Target, an HPt domain-containing protein from Burkholderiales: MSTTDPAFLAFLEEQRADYHRSLPQRLEQIESLWGQVLNDEAPVQALASLERCAHSLAGSGATFGFAALGDAARGLELAVSPLLGARYTLTPAALSEVRRAVEALQRSLSGETGIQGV

Starting minibinder: PTEAEKIQEAIRKLKRKILKAKSKLDASKSRKERKRLKAELEKYRKEFEAILAVIEAKGPPFADLLELARGMFISFFE

Modelled complex:
Amino acid sequence: MSTTDPAFLAFLEEQRADYHRSLPQRLEQIESLWGQVLNDEAPVQALASLERCAHSLAGSGATFGFAALGDAARGLELAVSPLLGARYTLTPAALSEVRRAVEALQRSLSGETGIQGV
Amino acid sequence: PTEAEKIQEAIRKLKRKILKAKSKLDASKSRKERKRLKAELEKYRKEFEAILAVIEAKGPPFADLLELARGMFISFFE
């Protein structure tokens, strides 16, 4: 399919717009899940959900024109994934890595969603 | 309509069903209704996978559509 096909280009822009509108809620979900980990509220389940959310953004961001978001989400996925093993250990160093990755994701979204101040 | 346009419309229709089911699931507190909606979403996931297979079989002329559809799949079903 050529990018010069008007029907495809319209379809692509339609999907990009929908994806863009979904980003604030996706970030809110990530922030809520990270908060659950920090508050020891079902932290293994919260980490599993956090990895899933990060994986979704990492795998889709570039496709919809949000490559920086996708890269930041990949970083978050990589920080969380090792923590989901059978011998899960949530050390201060692991928490710091996840926090840093969440902050990077927040920064990548601030220019995309209008979350940042004008 | 062209073959690509038929596929695009099929994706639009399935997307509407997926988003509607997700919205209902987000709002639902009934265990029975949530189980039904999860099963419904699993059915839609299988349908989307079938569409992806169709596009992939079309080869290089459909590579851009395939990439977009794969991104949509990830975003819906992660």
């Amino acid at each position: 399919m050529s990018t010069t096909d008007p029907a495809f280009l319209a379809f692509l822009e339609e999907q990009r717009a929908d994806y863009h509108r979904s980003l604030p809620q996706r970030l809110e979900q990530i922030e809520s899940l990270w908060g659950q980990v920090l508050n020891d509220e079902a932290p293994v389940q919260a980490l599993a959900s956090l990895e899933r959310c990060a994986h979704s953004l990492a795998g889709s961001g570039a496709t919809f024109g949000f490559a920086a978001l996708g890269d930041a989400a990949r970083g978050l996925e990589l920080a969380v994934s090792p923590l989901l093993g059978a011998r899960y250990t949530l050390t201060p160093a692991a928490l710091s890595e996840v926090r840093r990755a969440v902050e990077a994701l927040q920064r990548s979204l601030s220019g995309e969603t209008g979350i940042q101040g004008v | 309509p062209t073959e690509a346009e038929k596929i695009q419309e099929a994706i639009r229709k399935l997307k509407r069903k997926i988003l509607k089911a997700k919205s209902k699931l987000d709002a639902s507190k009934s265990r029975k209704e949530r189980k039904r909606l999860k099963a419904e979403l699993e059915k839609y996931r299988k349908e989307f996978e079938a569409i992806l297979a169709v596009i992939e079989a079309k080869g290089p002329p459909f590579a851009d559509l395939l990439e977009l559809a794969r991104g949509m799949f990830i975003s819906f079903f992660e």

All structures, and every verdict on whether a swap raised, lowered or preserved binding, were computed rather than measured.

## Mutant 1: K15Y

Under the K15Y swap, interaction with the target was predicted to be favoured relative to the starting design. K15, in the binder's first helix, had formed a hydrogen bond with target Q15 and had lain against target D18 in a salt bridge. Tyrosine gave up these interactions and rested on target F11 and Q15.

The binder also shifted. Its Q8 moved from target F11 to F8, its R16 gained a salt bridge with target E14, and its E5 and I11 lost contact with target A7 and F11, respectively. An aromatic ring may have suited this partly nonpolar surface, although its contribution could not be separated from the repositioning. K15Y became the current lead.

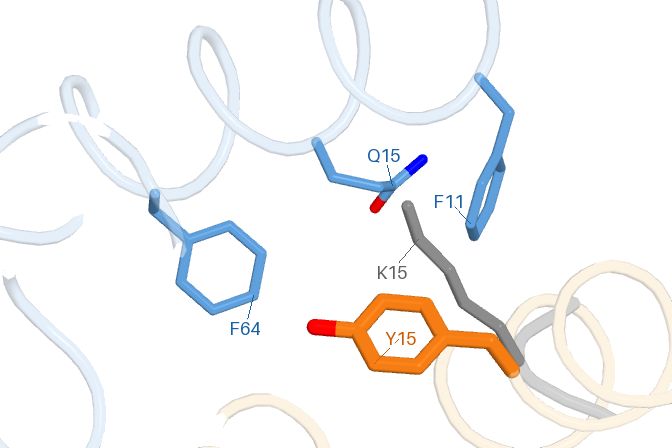
K15Y with target F11, Q15 and F64, the old binder overlaid on the new pose, with the old side chain in gray, the new one in orange and target residues in blue. Throughout, dashed lines are the polar contacts of just the one model drawn; the text follows the consensus of the predictions, so the two can differ.

## Mutant 2: M72Y

Carrying M72Y, the binder was predicted to interact far more weakly than the current lead. M72, in the binder's third helix, had lain against target F11, whereas the tyrosine mutant could not be placed reliably on the target. A flexible methionine can adapt to a nonpolar crevice that a rigid, hydroxyl-bearing ring may not fit. M72 was retained.

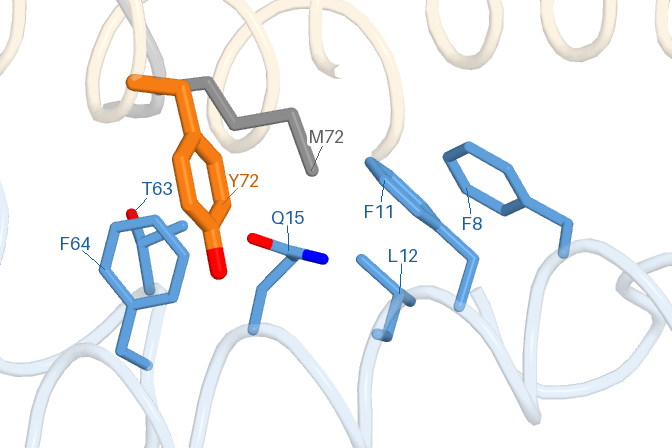
M72Y overlaid on the earlier pose, with target F8, F11, Q15 and F64.

## Mutant 3: G71A+F73H

G71A+F73H greatly weakened predicted binding compared with the current lead. Both positions lay in the binder's third helix, where G71 had grazed target G59, S60, T63 and F64, and F73 had made no consistent target contact. The mutant had no dependable binding mode. Replacing phenylalanine with the more polar histidine might have disturbed the binder's own packing, but the pair did not isolate either swap. It was discarded.

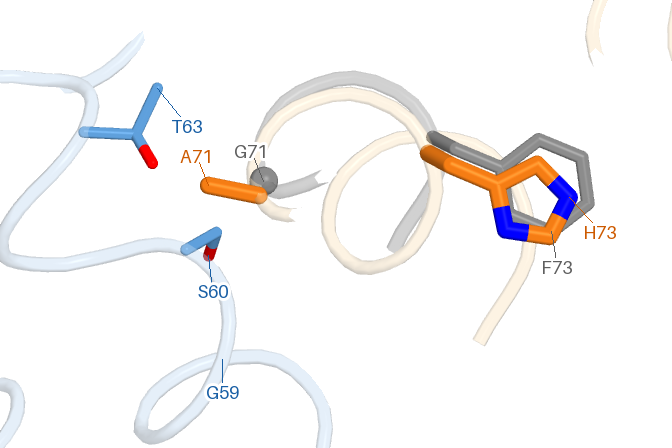
G71A+F73H superimposed on the earlier pose, near target G59, S60 and T63.

## Mutant 4: G71L

With G71L, the modelled interaction was strongly disfavoured relative to the current lead. Binder G71 had sat just within reach of target G59, S60, T63 and F64, and no well-defined complex emerged with leucine in its place. The helices probably approached too closely here to admit a large, branched side chain. The swap was not kept.

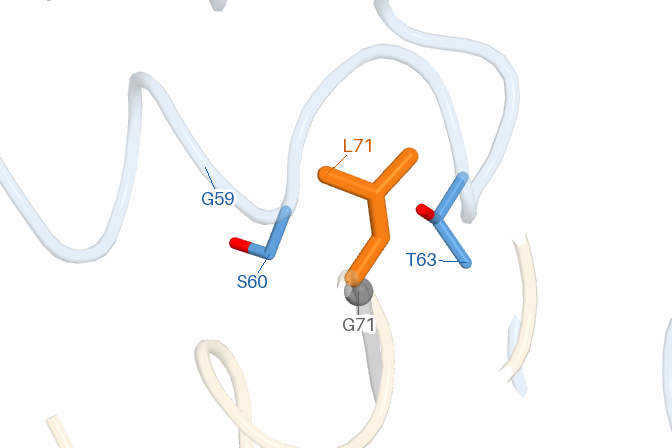
G71L placed on the earlier pose, facing target G59, S60 and T63.

## Mutant 5: Q8H+E78Q

The binder carrying Q8H+E78Q was expected to bind much more weakly than the current lead. Its first-helix Q8 had rested on target F8, and its terminal E78 had brushed target H55 and S56. One swap introduced a polar ring beside a nonpolar surface and the other removed a negative charge. The mutant's placement was uncertain and the contacts did not reveal which mattered, so the loss could be assigned only to the pair. Neither was retained.

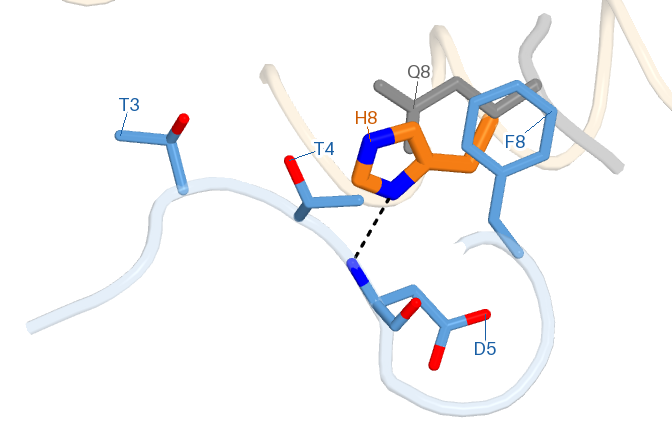
The Q8H swap with target T3, T4, D5 and F8.

## Mutant 6: R12M

R12M sharply weakened computed binding relative to the current lead. R12, in the binder's first helix, had leaned on target F11, and the mutant yielded no reliable pose. Methionine should also be able to pack against a phenyl ring, so that contact alone did not explain the result. Arginine's charge or reach may have mattered near the acidic target E14. R12 stayed.

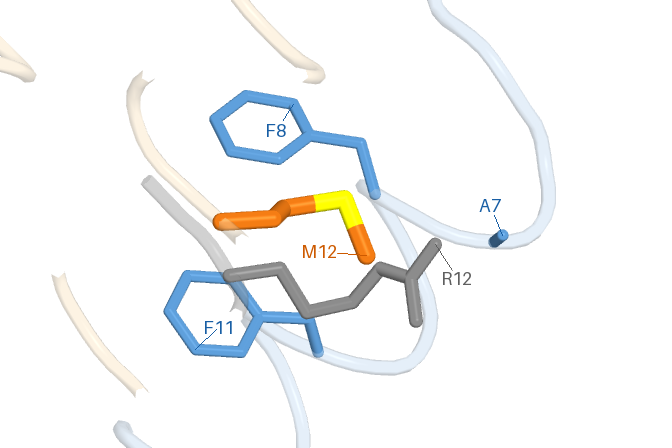
R12M beside target A7, F8 and F11.

## Mutant 7: R12V+E78S

Under R12V+E78S, interaction with the target was predicted to be far less favourable than for the current lead. Binder R12 had contacted target F11, and binder E78 had lightly touched target H55 and S56, but the mutant found no settled position. Valine is short, uncharged and poorly suited to helices, so the result was consistent with a need for arginine, although E78S could also have contributed. Both swaps were dropped.

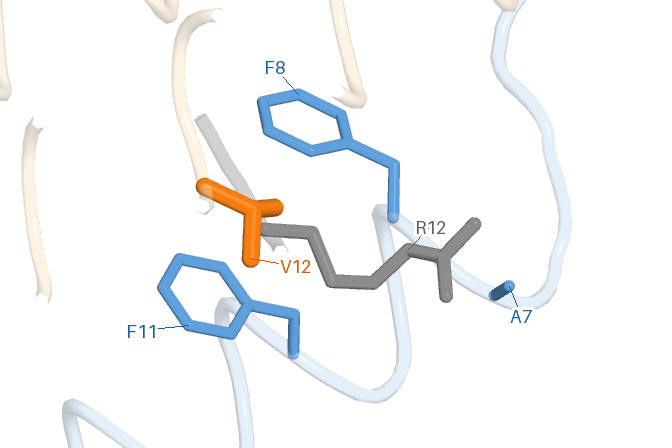
The R12V swap with target A7, F8 and F11.

## Mutant 8: G71Y+S75N

Carrying G71Y+S75N, the binder formed a much weaker modelled interaction than the current lead. In its third helix, G71 had skimmed the target around S60 and T63, and S75 had lain against target F64. No trustworthy complex was obtained after the swaps. Crowding by the tyrosine ring was plausible given the result with G71L, but the effect of asparagine was not tested separately. The current lead was unchanged.

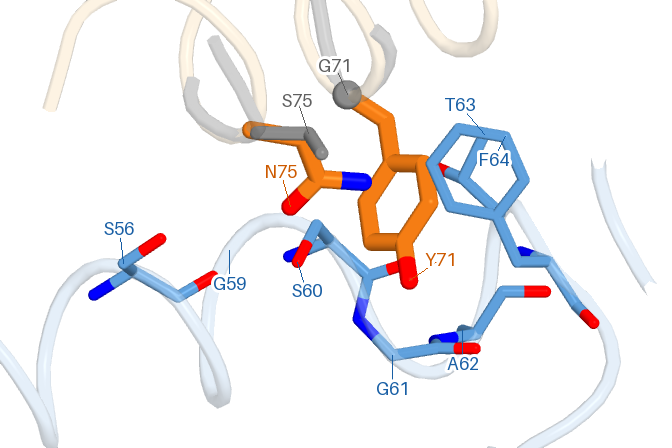
G71Y+S75N overlaid on the earlier pose, with target S56, G59, S60, T63 and F64.

## Mutant 9: R16K+G71H

R16K+G71H left predicted binding far below that of the current lead. Binder R16, in the first helix, had formed a salt bridge with target E14, while binder G71 had made only glancing contact near target S60. The mutant could not be positioned with confidence. Lysine preserved the positive charge, whereas histidine added a ring where there had been no side chain, making G71H the likelier but unproven cause. Neither was carried forward.

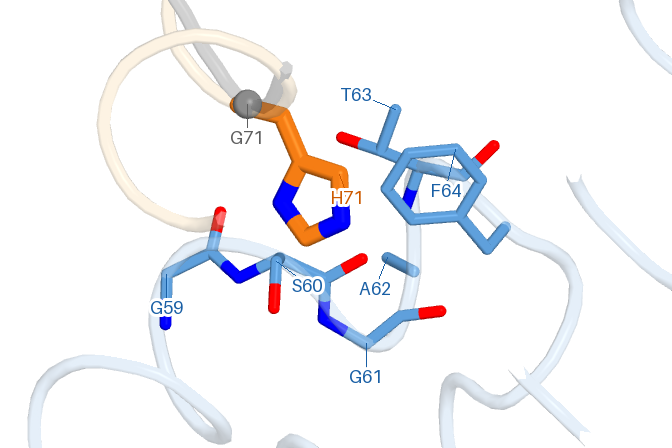
The G71H swap superimposed on the earlier pose, beside target G59 through F64.

## Mutant 10: I11F+R12M

With I11F+R12M, the computed interaction was heavily disfavoured against the current lead. These neighbours in the binder's first helix had contacted the target's aromatic residues, I11 meeting target F8 and R12 meeting target F11. The mutant lacked a clear binding mode. Because R12M had already caused a large loss alone, the result showed only that the added phenylalanine did not rescue it. The pair was set aside.

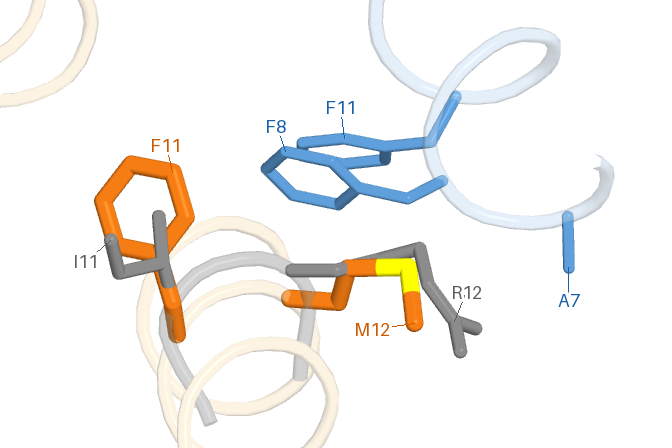
I11F+R12M with target A7, F8 and F11.

## Mutant 11: G71E

The binder bearing G71E was predicted to hold the target far more weakly than the current lead. The faint contacts of binder G71 with target G59, S60, T63 and F64 gave way to an unresolved pose. Glutamate probably crowded this patch, and would have placed a charge against residues with no opposite charge to offer. The swap was rejected.

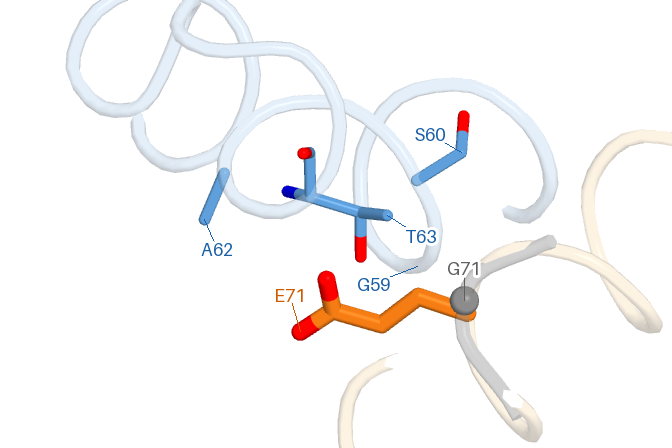
G71E placed on the earlier pose, near target G59, S60, A62 and T63.

## Mutant 12: Q8M+G71A

Q8M+G71A greatly improved predicted binding over the current lead. Whereas binder Q8 had contacted target F8, M8 spread across target A7, F8 and F11. Binder A71 sat against target S60, T63 and F64, which glycine had only grazed. The pose shifted as well: binder E5 and I11 regained target A7 and F11, respectively, binder R12 replaced R16 in the salt bridge with target E14, and binder Y15 left target F11 and Q15.

Methionine's flexible, nonpolar chain probably suited the aromatic patch, and alanine's methyl group may have filled a gap too shallow for the larger residues tried there. Neither swap could be credited alone. The result did show that A71 could be accommodated, suggesting that the loss with G71A+F73H arose from the histidine or from the absence of M8. The current lead became K15Y+Q8M+G71A.

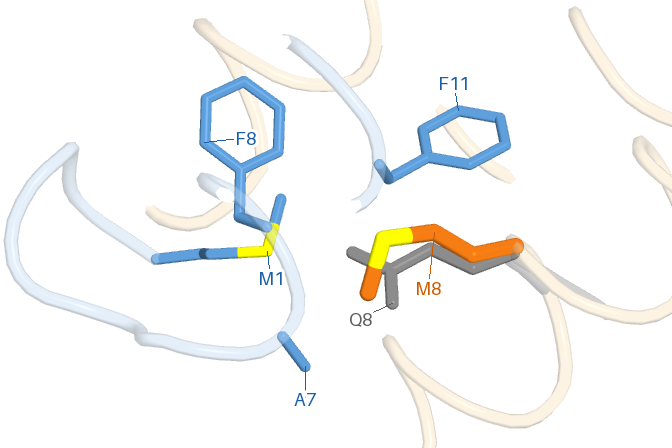
The Q8M swap with target M1, A7, F8 and F11, the old binder overlaid on the new pose.

## Mutant 13: D64S

Under D64S, interaction with the target was expected to be strongly disfavoured compared with the current lead. D64, early in the binder's third helix, had rested against target F8, and the serine mutant had no reliable placement. The shorter, neutral side chain may have given less support to the target's N-terminal region, although this contact hardly explained so large a loss. D64 was kept.

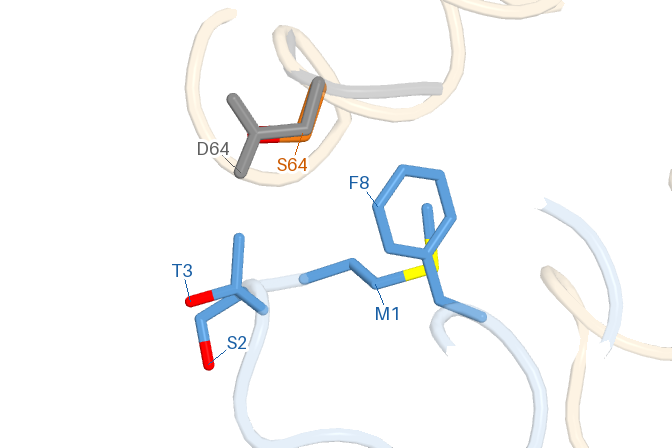
D64S overlaid on the earlier pose, with target M1, S2, T3 and F8.

## Mutant 14: M8Q+S75A

Carrying M8Q+S75A, the binder had a far weaker predicted interaction than the current lead. Binder M8 had covered target A7, F8 and F11. Binder S75 had made backbone hydrogen bonds to target R26 and S56, and its side chain had also bonded to R26. No convincing pose remained. Returning to glutamine probably cost nonpolar packing, while alanine removed the serine hydroxyl, and the two effects could not be disentangled. M8 and S75 were retained.

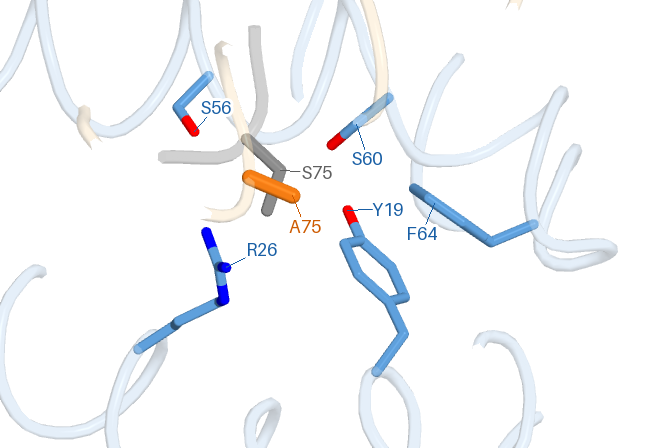
The S75A swap among target Y19, R26, S56, S60 and F64.

## Mutant 15: L68Q

L68Q severely weakened modelled binding relative to the current lead. L68, in the binder's third helix, had nestled among target F8, F11, L12, Q15 and F64, and the mutant could not be docked with any certainty. A polar amide in this largely hydrophobic pocket would probably have shed water without finding enough hydrogen-bond partners in return. Leucine remained in place.

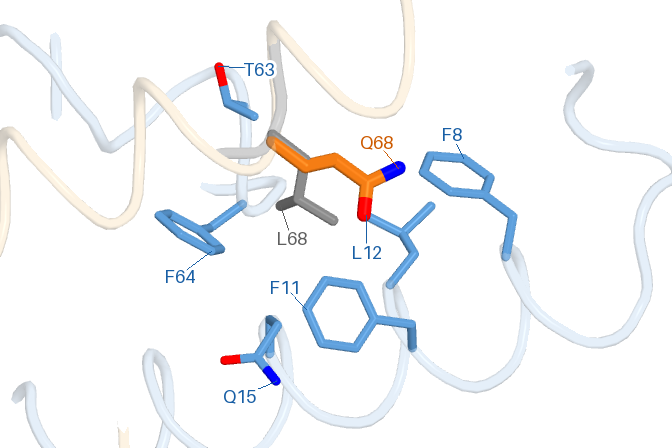
L68Q superimposed on the earlier pose, among target F8, F11, L12, Q15 and F64.

## Mutant 16: E78H

With E78H, the predicted interaction was favoured over that of the current lead. At the binder's C terminus, E78 had formed a hydrogen bond with target H55, whereas H78 lay against target R52 and S56. Binder S75 lost its side-chain hydrogen bond to target R26 but kept the backbone one. The flat imidazole ring may have offered a better packing surface for the target arginine, outweighing the lost bonds. E78H joined K15Y+Q8M+G71A in the current lead.

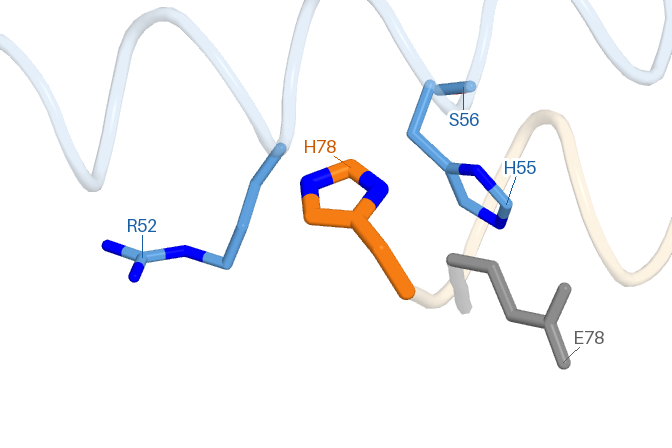
E78H beside target R52, H55 and S56.

## Mutant 17: I74L

The binder carrying I74L was computed to bind much more weakly than the current lead. Its I74, late in the third helix, had fitted against target S56 and G59 and made a backbone hydrogen bond to S56. With leucine, the binding mode was undefined. Since the two residues have the same size and similar hydrophobicity, the branching of isoleucine probably mattered against these small target residues. The swap was discarded.

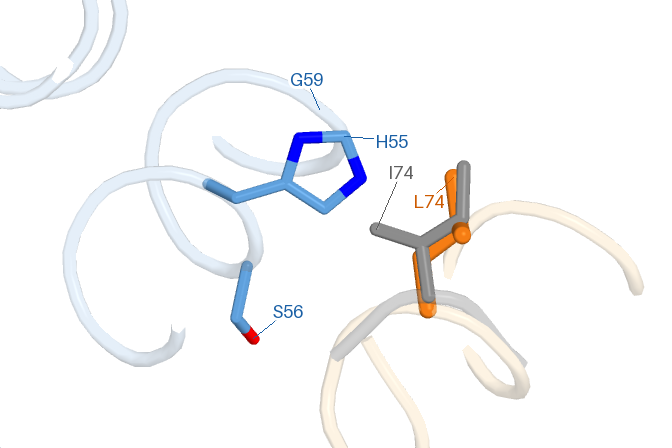
I74L placed on the earlier pose, with target H55, S56 and G59.

## Mutant 18: D64S in the H78 background

D64S, now made in the current lead containing H78, again greatly weakened predicted binding. Here binder D64 had contacted target T3 and F8 and formed a hydrogen bond with the T3 backbone, and the mutant once more lacked a dependable pose. Serine may have been too short to reach that backbone. The loss in both backgrounds suggested that aspartate helped to secure the target's N-terminal region, and D64 stayed.

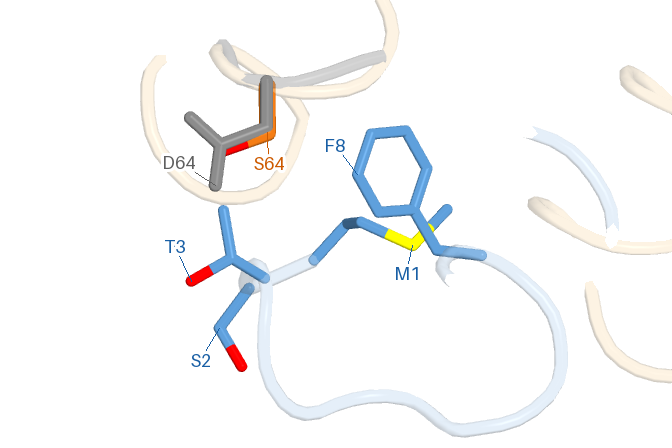
D64S superimposed on the earlier pose, beside target M1, S2, T3 and F8.

## Mutant 19: K29S

Under K29S, interaction with the target was predicted to be about the same as for the current lead. Position 29 lay in a binder loop away from the interface, and neither lysine nor serine made lasting contact with the target, which probably explained the indifference to size and charge. The swap was not adopted.

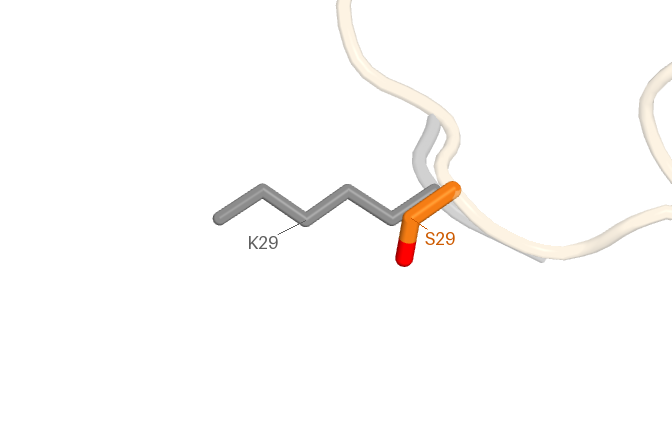
K29S, with no target residue close enough to be drawn.

## Final design and the target's preferences

The best design overall carried Q8M+K15Y+G71A+E78H: PTEAEKIMEAIRKLYRKILKAKSKLDASKSRKERKRLKAELEKYRKEFEAILAVIEAKGPPFADLLELARAMFISFFH

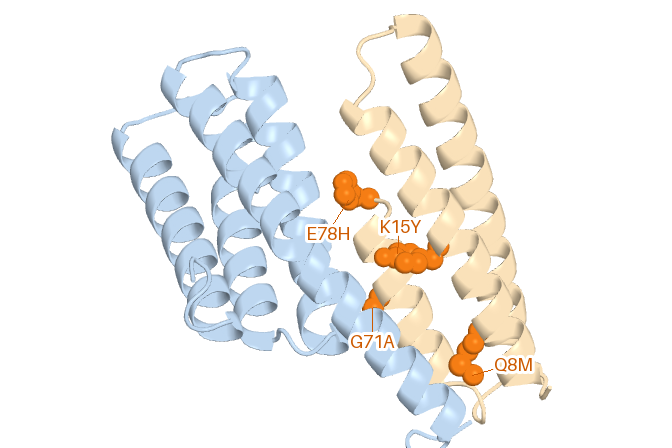
The whole final complex, with the target in pale blue, the binder in pale orange and the side chains that differ from the start as orange spheres.

This design was predicted to bind far better than the starting one, through a confidently modelled interface formed mainly by its first and third helices.

Above all, the predictions favoured nonpolar side chains over target F8, F11, L12 and F64. Binder L68 occupied the centre of this patch, supported by M8, I11, L65 and M72. Against target S56 through F64, they favoured a close fit of shape, with a small alanine at binder position 71, gained together with M8, and a β-branched isoleucine at 74.

Around this core, the favoured design paired binder R12 with target E14, binder D64 with the target T3 backbone, and the backbone of binder P61 with that of target M1. The backbones of binder I74 and S75 bonded to target S56, the latter also to R26. Histidine was preferred to glutamate at binder position 78, beside target R52. Tyrosine was preferred to lysine at 15 when introduced, although it finally rested on target D18 and was not retested in that pose.

The predictions argued against glutamine at binder position 68, tyrosine at 72, leucine at 74, serine at 64, the uncharged replacements tried for R12, and the residues larger than alanine tried at 71. They favoured a closely fitted hydrophobic centre with its polar anchors preserved at the rim.